Designing a minibinder against a DUF1904 protein

Our target is a DUF1904 domain-containing protein from Sporomusaceae.

Target sequence: MPQFLIKGMKVKEIQNISTQLVNELEEIIGCPRDYFRIECVDSTLIKDGDIIAECPMVQVNWFDRGQDIQDKVAASLTENIKRAGYEQVEIFFIVLERNKYYENGRHL

Starting binder sequence: NSSYAFVGGLSLEEAKRLSRRIQEAVRRGETELPEDVYRIIRRLVRDSEYLQERLEAARRRGNVAEMLAVFQRAVFG

Folding the sequences together gives this model.
């Protein structure tokens, strides 16, 4: 189950890239297509008292798949977001533990 | 990196190949998996009572699609 929390983009922009992105990620990761969760997160960036423009930031919550796969996922995210018109993209990964992930009250 | 031990001693490539093999069994309407495949899935879920229970129930009912779901959850999370 990979979850993508996307800040600094509009929902319509994410909608427009989502199908191609999931097509690429499905090939890279190999998990079932319905495992992908893409969320648009509302955010306001504050810097020294000012509201400033954001660059896209993606938090990926997932189970560890090694550096090579992680690099490919980051590249796919970056390429698709840049095609949407952004010059800067930041991405970070949070690794989950299976026994801390619950499905209907039961952990994996 | 393609040889990285993904889960339970499977590489990502091995996991993808096995997933496709089980998907083909589902499409054919098979009610059993080969014993070697079943043992791999059992090994993958050895630390999850939840997934073990799902796997055993699926096997008893001849539900290969559910066995695939258990495999995918174990491997991909």
């Amino acid at each position: 189950m990979p979850q993508f929390l996307i800040k600094g983009m509009k929902v319509k922009e994410i909608q427009n890239i989502s199908t191609q992105l999931v097509n690429e990620l499905e090939e890279i990761i190999g998990c079932p297509r319905d495992y992908f969760r893409i969320e648009c997160v509302d955010s306001t960036l504050i810097k020294d008292g000012d509201i400033i423009a954001e660059c896209p930031m993606v938090q990926v919550n997932w189970f560890d798949r090694g550096q090579d796969i992680q690099d490919k996922v980051a590249a796919s995210l970056t390429e698709n977001i840049k095609r949407a018109g952004y010059e800067q993209v930041e991405i970070f990964f949070i690794v989950l533990e299976r026994n801390k992930y619950y499905e209907n009250g039961r952990h994996l | 990196n393609s040889s990285y031990a993904f889960v339970g001693g499977l590489s990502l490539e091995e996991a993808k190949r096995l997933s496709r093999r089980i998907q083909e069994a589902v499409r054919r309407g098979e009610t059993e998996l080969p014993e070697d495949v079943y043992r791999i899935i059992r090994r993958l879920v050895r630390d999850s009572e939840y997934l073990q229970e799902r796997l055993e129930a699926a096997r008893r009912r001849g539900n290969v699609a559910e066995m695939l779901a258990v495999f995918q959850r174990a491997v991909f999370g």

Every structure and outcome here is a computed prediction, plausible but never measured.

1. We begin in the binder's opening loop with Y4F, F6Y and V7P. Y4 grazes target R65, F6 rests against it, and V7 brushes target R98. Introduce these mutations and you get an improvement in predicted binding. F4 lies along target D64, R65 and G66, Y6 hydrogen-bonds to the target's I29 backbone and touches its I69, and P7 meets target R98. The loop probably fits more closely, though we cannot credit any one mutation. This becomes the parent sequence, the best so far, on which we build.

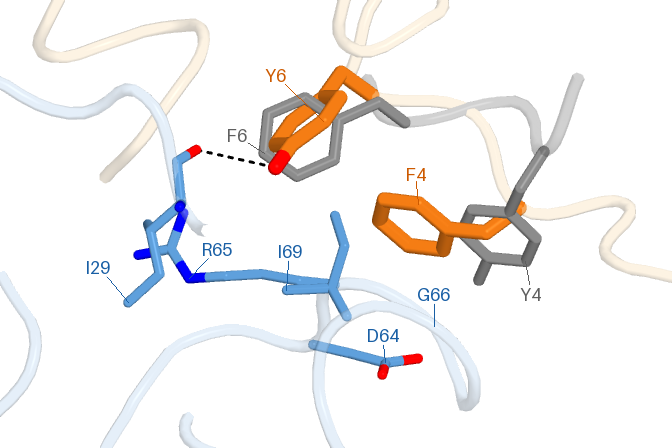
Y4F and F6Y near target I29, R65 and I69, with old side chains gray, new ones orange and target residues blue. Throughout, dashed lines are the polar contacts of just the one model drawn; the text counts only contacts that most of the models share.

2. Next come N1D, R73K and G77F. N1 has no lasting contact. R73, in helix 4, forms a salt bridge with target E103 and touches target Y35 and L108, while the terminal G77 hydrogen-bonds to target M1, backbone to backbone. Per the prediction, the combination appears neutral. D1 meets target G66 and Q67, K73 keeps the bridge, and F77 nestles among target M1, Y35, F63, Y101 and L108. Losses elsewhere, including binder K16's salt bridge to target E27, may offset the gains.

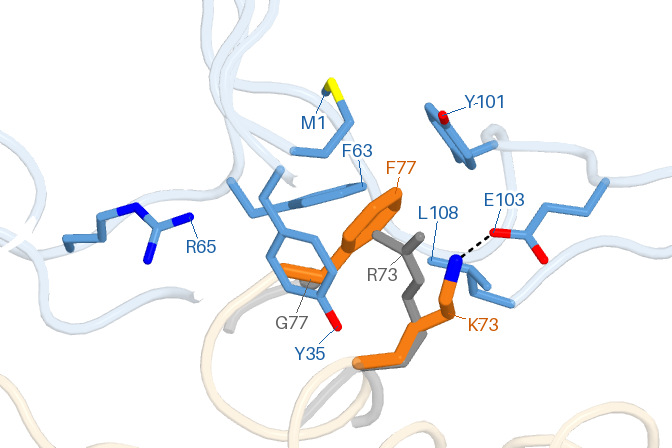
G77F and R73K with target Y35, F63, Y101 and E103.

3. S48W enlarges a loop serine that skims target H107 and L108. With it installed, we expect an inferior binder. The tryptophan reaches target R98 and L108, but binder P7 loses target R98 and binder Y6 loses target I69. The bulky ring may unsettle the opening loop.

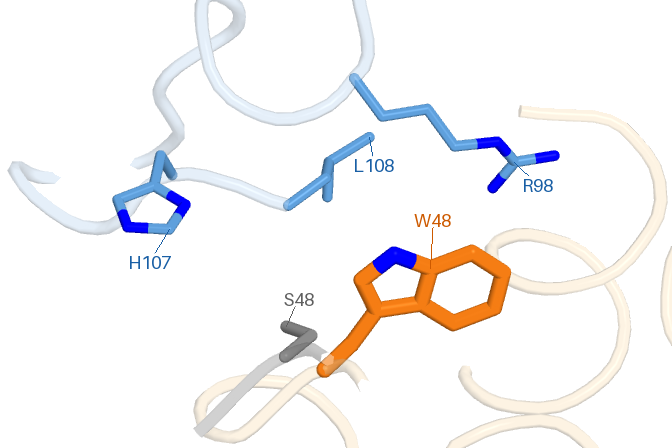
S48W beside target R98, H107 and L108.

4. Now take E53V, R73D and V75T. E53, in helix 3, pairs with target R106, R73 pairs with target E103, and V75's backbone hydrogen-bonds to target R98. These mutations severely compromise predicted affinity. The binder cannot be placed reliably, so we have no new contacts to read. Removing both charge pairs and putting an acid near target E103 is a plausible cause.

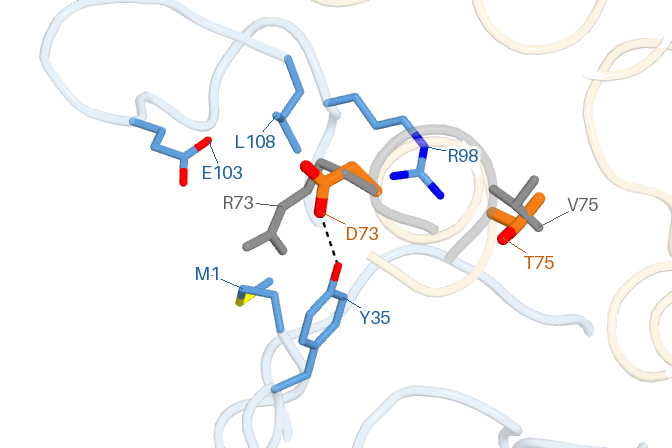
R73D and V75T with target Y35, R98 and E103.

5. R73V changes only that arginine, the partner of target E103. Introduce it and you get a decline in predicted binding. Valine keeps the backbone hydrogen bond to target Y35 and still touches target L108, but gives up the salt bridge and the packing against Y35. This suggests that a long, positive side chain matters here.

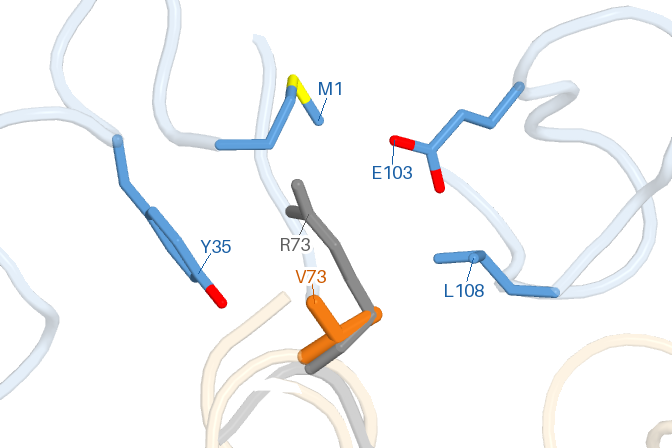
R73V among target Y35, E103 and L108.

6. Consider L12F, R54Q and Q72D. L12, in helix 1, lightly touches target I28, I29, G30 and I69, R54 pairs with target E103, and Q72 leans on target P32. Per the prediction, the set appears to compromise binding. F12 presses closer to its neighbors and D72 stays against target P32, but Q54 loses the bridge and binder K16 loses its hydrogen bond to target E27. The polar losses may outweigh the extra packing.

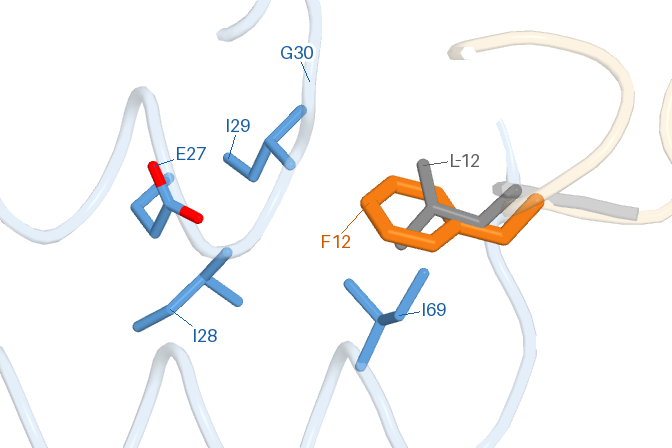
L12F beside target I28, I29, G30 and I69.

7. G77S adds a small polar side chain to the terminal residue, whose backbone holds target M1. With it installed, the binder is predicted to prove inferior. Serine keeps that bond, touches target F63 and hydrogen-bonds to target R98, but binder P7 and V75 lose R98, and binder R73 loses target L108. It perhaps disturbs more than it adds.

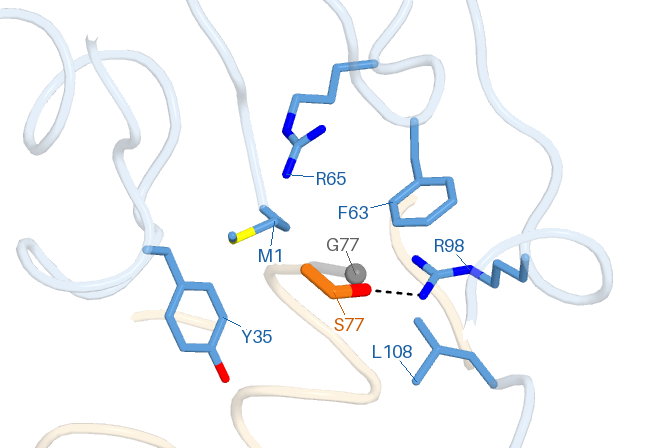
G77S with target M1, F63 and R98.

8. Y50Q replaces a helix 3 tyrosine that hydrogen-bonds to target E103 and lies against it and target R106 and L108. The mutation compromises predicted affinity for the target. Glutamine engages only target R106, and binder R54's bridge to E103 also disappears. The ring probably covers this patch while presenting its hydroxyl to the acid.

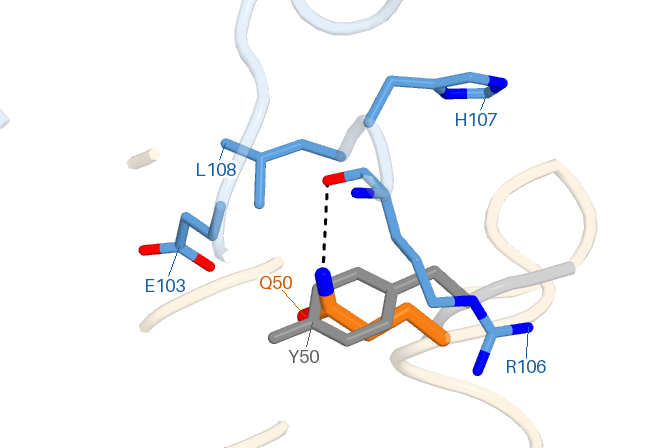
Y50Q facing target E103, R106 and L108.

9. Now we combine S19Q, L44A and R73K. S19 in helix 1 and L44 in helix 2 make no regular contact, while R73 bridges to target E103. Introduce all three and modelled binding improves. Q19 hydrogen-bonds to the backbone of target G30, A44 stays off the target, K73 preserves the bridge, and binder S48 settles against target L108. Glutamine's longer reach may help, though it is not tested alone. This is our new parent sequence.

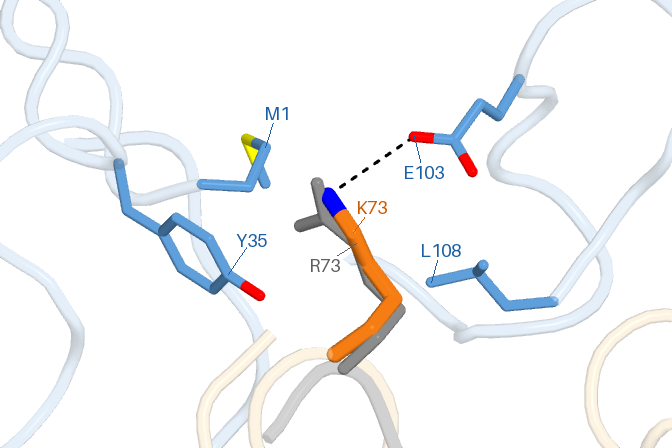
R73K with target Y35, E103 and L108.

10. Next are L12Y, S48D and K73L. Here L12 touches target I69, S48 touches target L108, and K73 pairs with target E103. Per the prediction, binding appears badly compromised, and no dependable arrangement of the complex emerges. Losing the positive charge is a likely contributor, as with R73V, but the other mutations may share the blame.

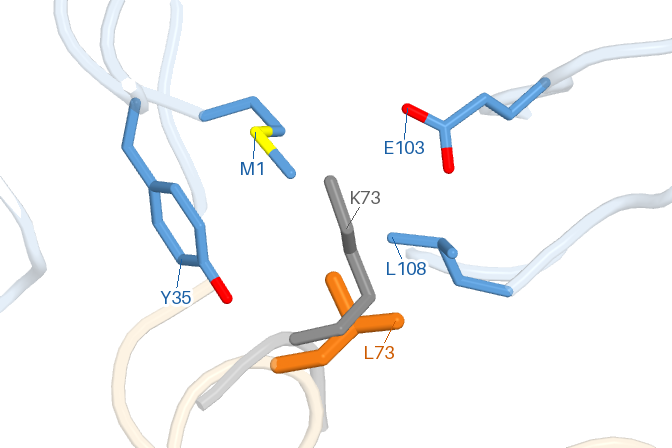
K73L with target Y35, E103 and L108.

11. F4M, Y6R and Q19F replace the rings lying on the target's D64 to G66 loop and the glutamine bonded to target G30. With these installed, we expect a far inferior binder. Its position on the target is uncertain, so we can only infer why: arginine may repel target R65, and phenylalanine cannot supply glutamine's side-chain hydrogen bond.

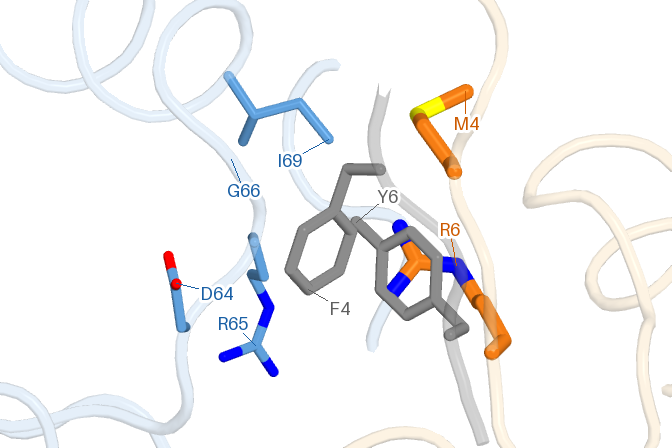
F4M and Y6R with target D64, R65, G66 and I69.

12. G77Y puts a ring on the terminal residue, so far held by its backbone bond to target M1. The mutation leaves predicted affinity about where it was. Tyrosine contacts target M1, Y35, Y101 and L108 and hydrogen-bonds to target Y101 and R65, while binder V75 loses its bond to target R98. The contacts do not readily explain the lack of gain, and the parent sequence stands.

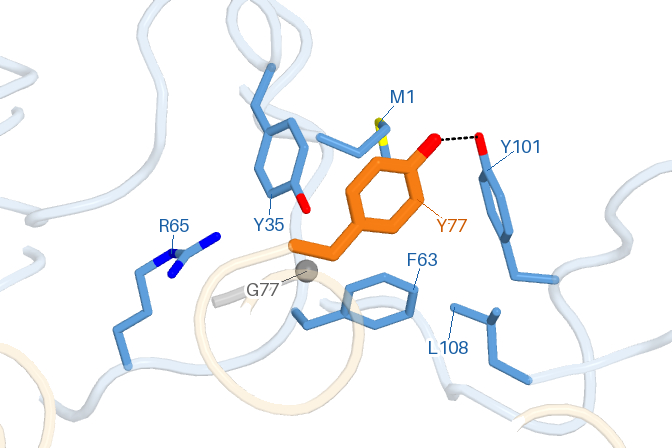
G77Y among target M1, Y35, Y101 and L108.

13. Take N1D, E32S and G77F. Of these loop residues, only G77 holds the target, at M1. Introduce the set and you get better predicted binding, and a new parent sequence. F77 sits among target M1, Y35, F63, Y101 and L108, with its backbone bonded to target R65. D1 just brushes target Q67 and D68, and S32 makes no contact. Filling that hydrophobic pocket is a tempting explanation, but N1D and G77F were also in the neutral design 2, so any benefit may depend on the surrounding sequence.

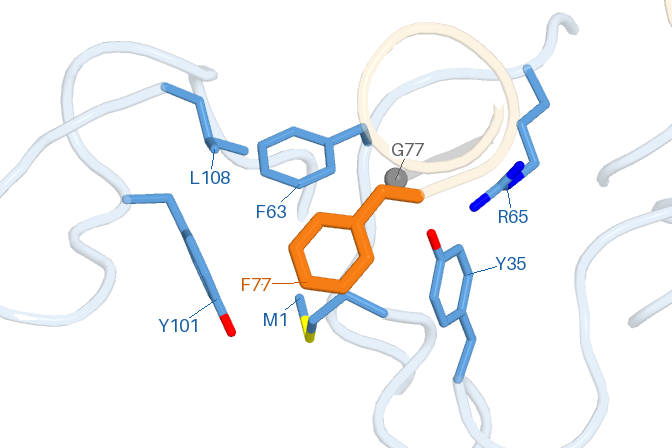
G77F among target M1, Y35, F63, Y101 and L108.

14. We turn to P7I, E53Q and F76L. P7 grazes target R98, E53 pairs with target R106, and F76 covers target G30 and C31. Per the prediction, these appear to weaken binding. I7 rests against target R98, L76 keeps the same partners, and Q53 trades the salt bridge for a hydrogen bond. The lost charge, the smaller side chain at 76 or a looser loop could each be responsible.

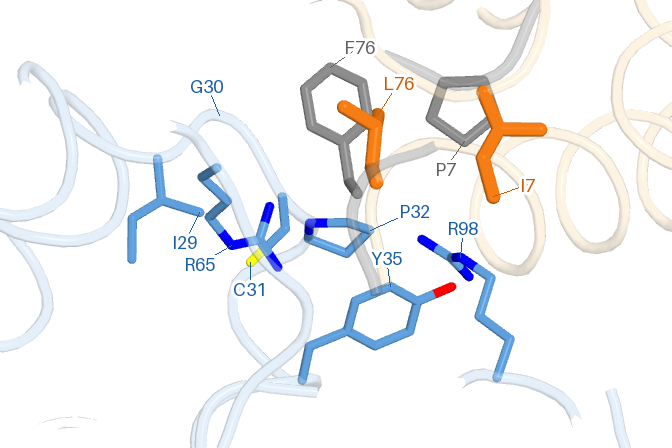
F76L and P7I with target G30, C31, R65 and R98.

15. A5R changes an opening-loop alanine that does not engage the target. With it installed, the binder is predicted to prove superior, and we carry it forward. The arginine finds no lasting partner either, so the contacts do not explain this gain.

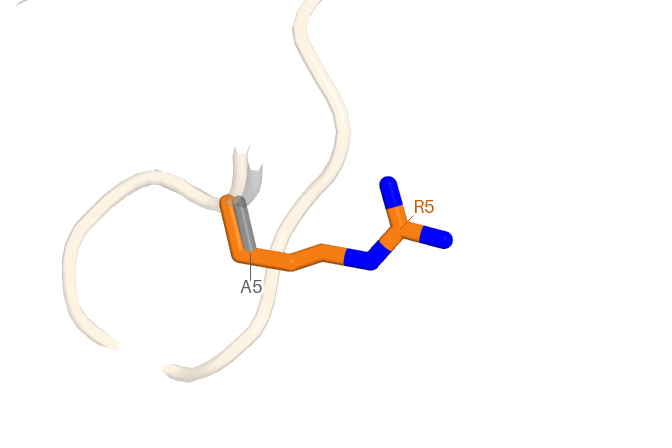
A5R, with no target residue near enough to draw.

16. S3N and R46A lie in loops and R59V in helix 3, all at positions without stable target contacts. These mutations spare predicted affinity. The replacements are equally unengaged, which probably explains the tolerance, and we keep the parent sequence.

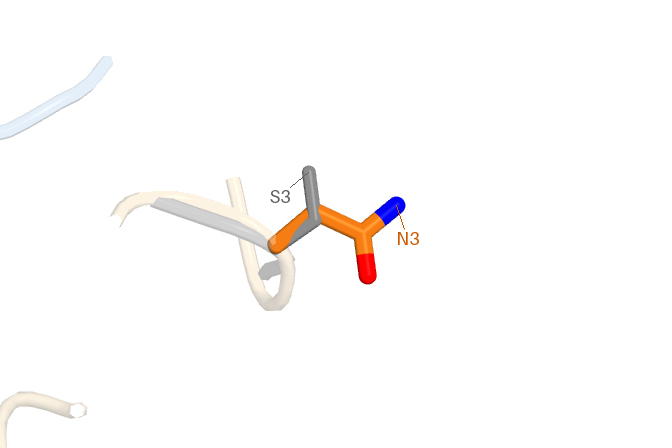
S3N, with no target residue close enough to show.

17. Now come P7A, Y50A and K73L. P7 touches target R98, while Y50 and K73 both hold target E103 and L108. Introduce these and you get a steep decline in predicted binding. A7 lets go, A50 reaches only target R106, and L73 makes only backbone hydrogen bonds. Losing hold of the target's E103 patch is the likely cost, consistent with designs 5 and 8.

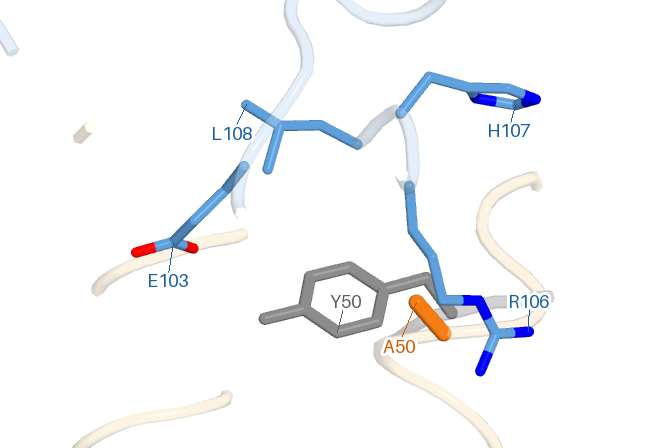
Y50A opposite target E103, R106 and L108.

18. D1S, F4Y and F77A alter both ends of the binder. D1 skims target Q67 and D68, F4 lies along target D64 to G66, and F77 occupies the hydrophobic pocket. Per the prediction, binding appears greatly compromised. S1 remains peripheral and Y4 adds a hydrogen bond to the target's D64 backbone, but A77 keeps only target F63 and R65. Emptying the pocket may contribute, though earlier parent sequences managed with glycine and the other mutations cannot be excluded.

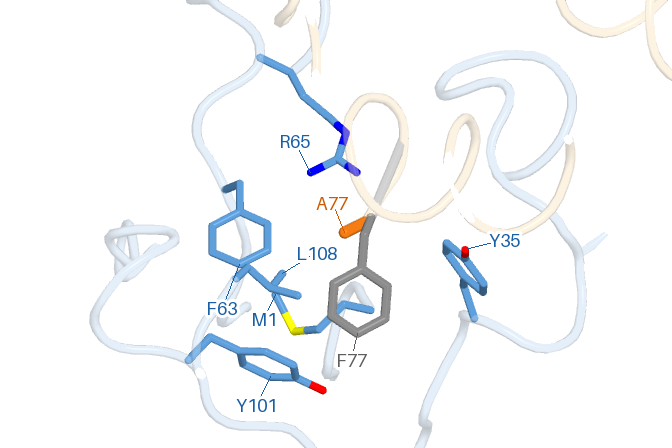
F77A among target M1, Y35, F63, Y101 and L108.

19. Consider K16Q, K73L and A74Y. K16 hydrogen-bonds to the backbone of target E27, K73 pairs with target E103, and A74 brushes target R98. These mutations sharply reduce predicted affinity. Y74 gains contact with target R98 and L108, but L73 has no salt bridge, Q16 merely grazes target G30, and binder Y6, L12 and Q19 lose contacts. The new ring seemingly cannot make up for the lost charge and a loosened helix 1.

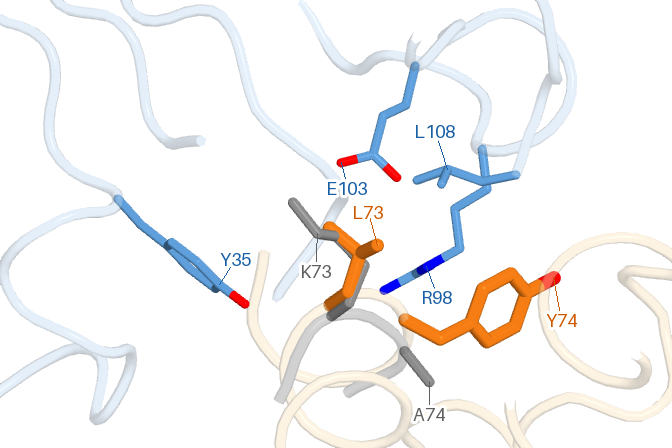
K73L and A74Y with target Y35, R98, E103 and L108.

The best overall is design 15, which carries N1D, Y4F, A5R, F6Y, V7P, S19Q, E32S, L44A, R73K and G77F. It is predicted to bind far better than the starting binder, and its interface is modelled with confidence.

Final binder sequence: DSSFRYPGGLSLEEAKRLQRRIQEAVRRGETSLPEDVYRIIRRAVRDSEYLQERLEAARRRGNVAEMLAVFQKAVFF

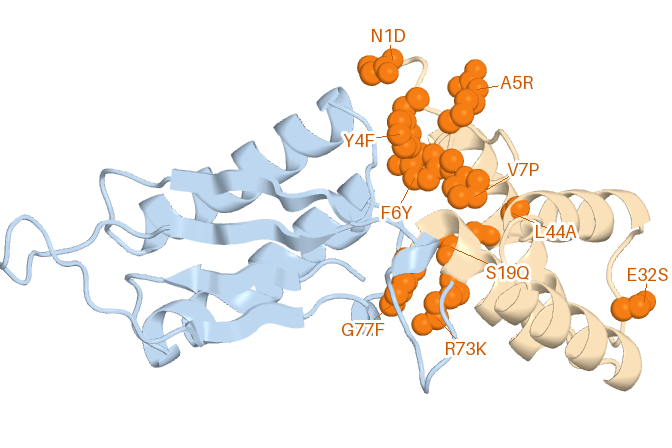
The final complex, with the target pale blue, the binder pale orange and side chains that differ from the start as orange spheres.

So what does this target want? The predictions most clearly favor a hold on its E103, R106 and L108 patch, with tyrosine at binder position 50 and lysine or arginine at 73, both supported by single mutations. Glutamate at binder position 53 complements target R106, though that evidence comes from combined changes.

Elsewhere, they favor aromatic rings at binder positions 4 and 6 against the target's R65 loop, with proline at 7 and, for reasons unseen, arginine at 5. Binder L12 supplies hydrophobic contact, while K16 and Q19 donate hydrogen bonds to the target's backbone. Binder F76 covers target G30 and C31, and F77 fills the pocket lined by target Y35, F63 and Y101, although a ring there does not guarantee a gain.

On the binder, the predictions argue against an aliphatic or acidic residue at 73, losing the ring at 50, tryptophan at 48 and serine at 77. More broadly, they tend to disfavor new contacts that come at the expense of existing ones.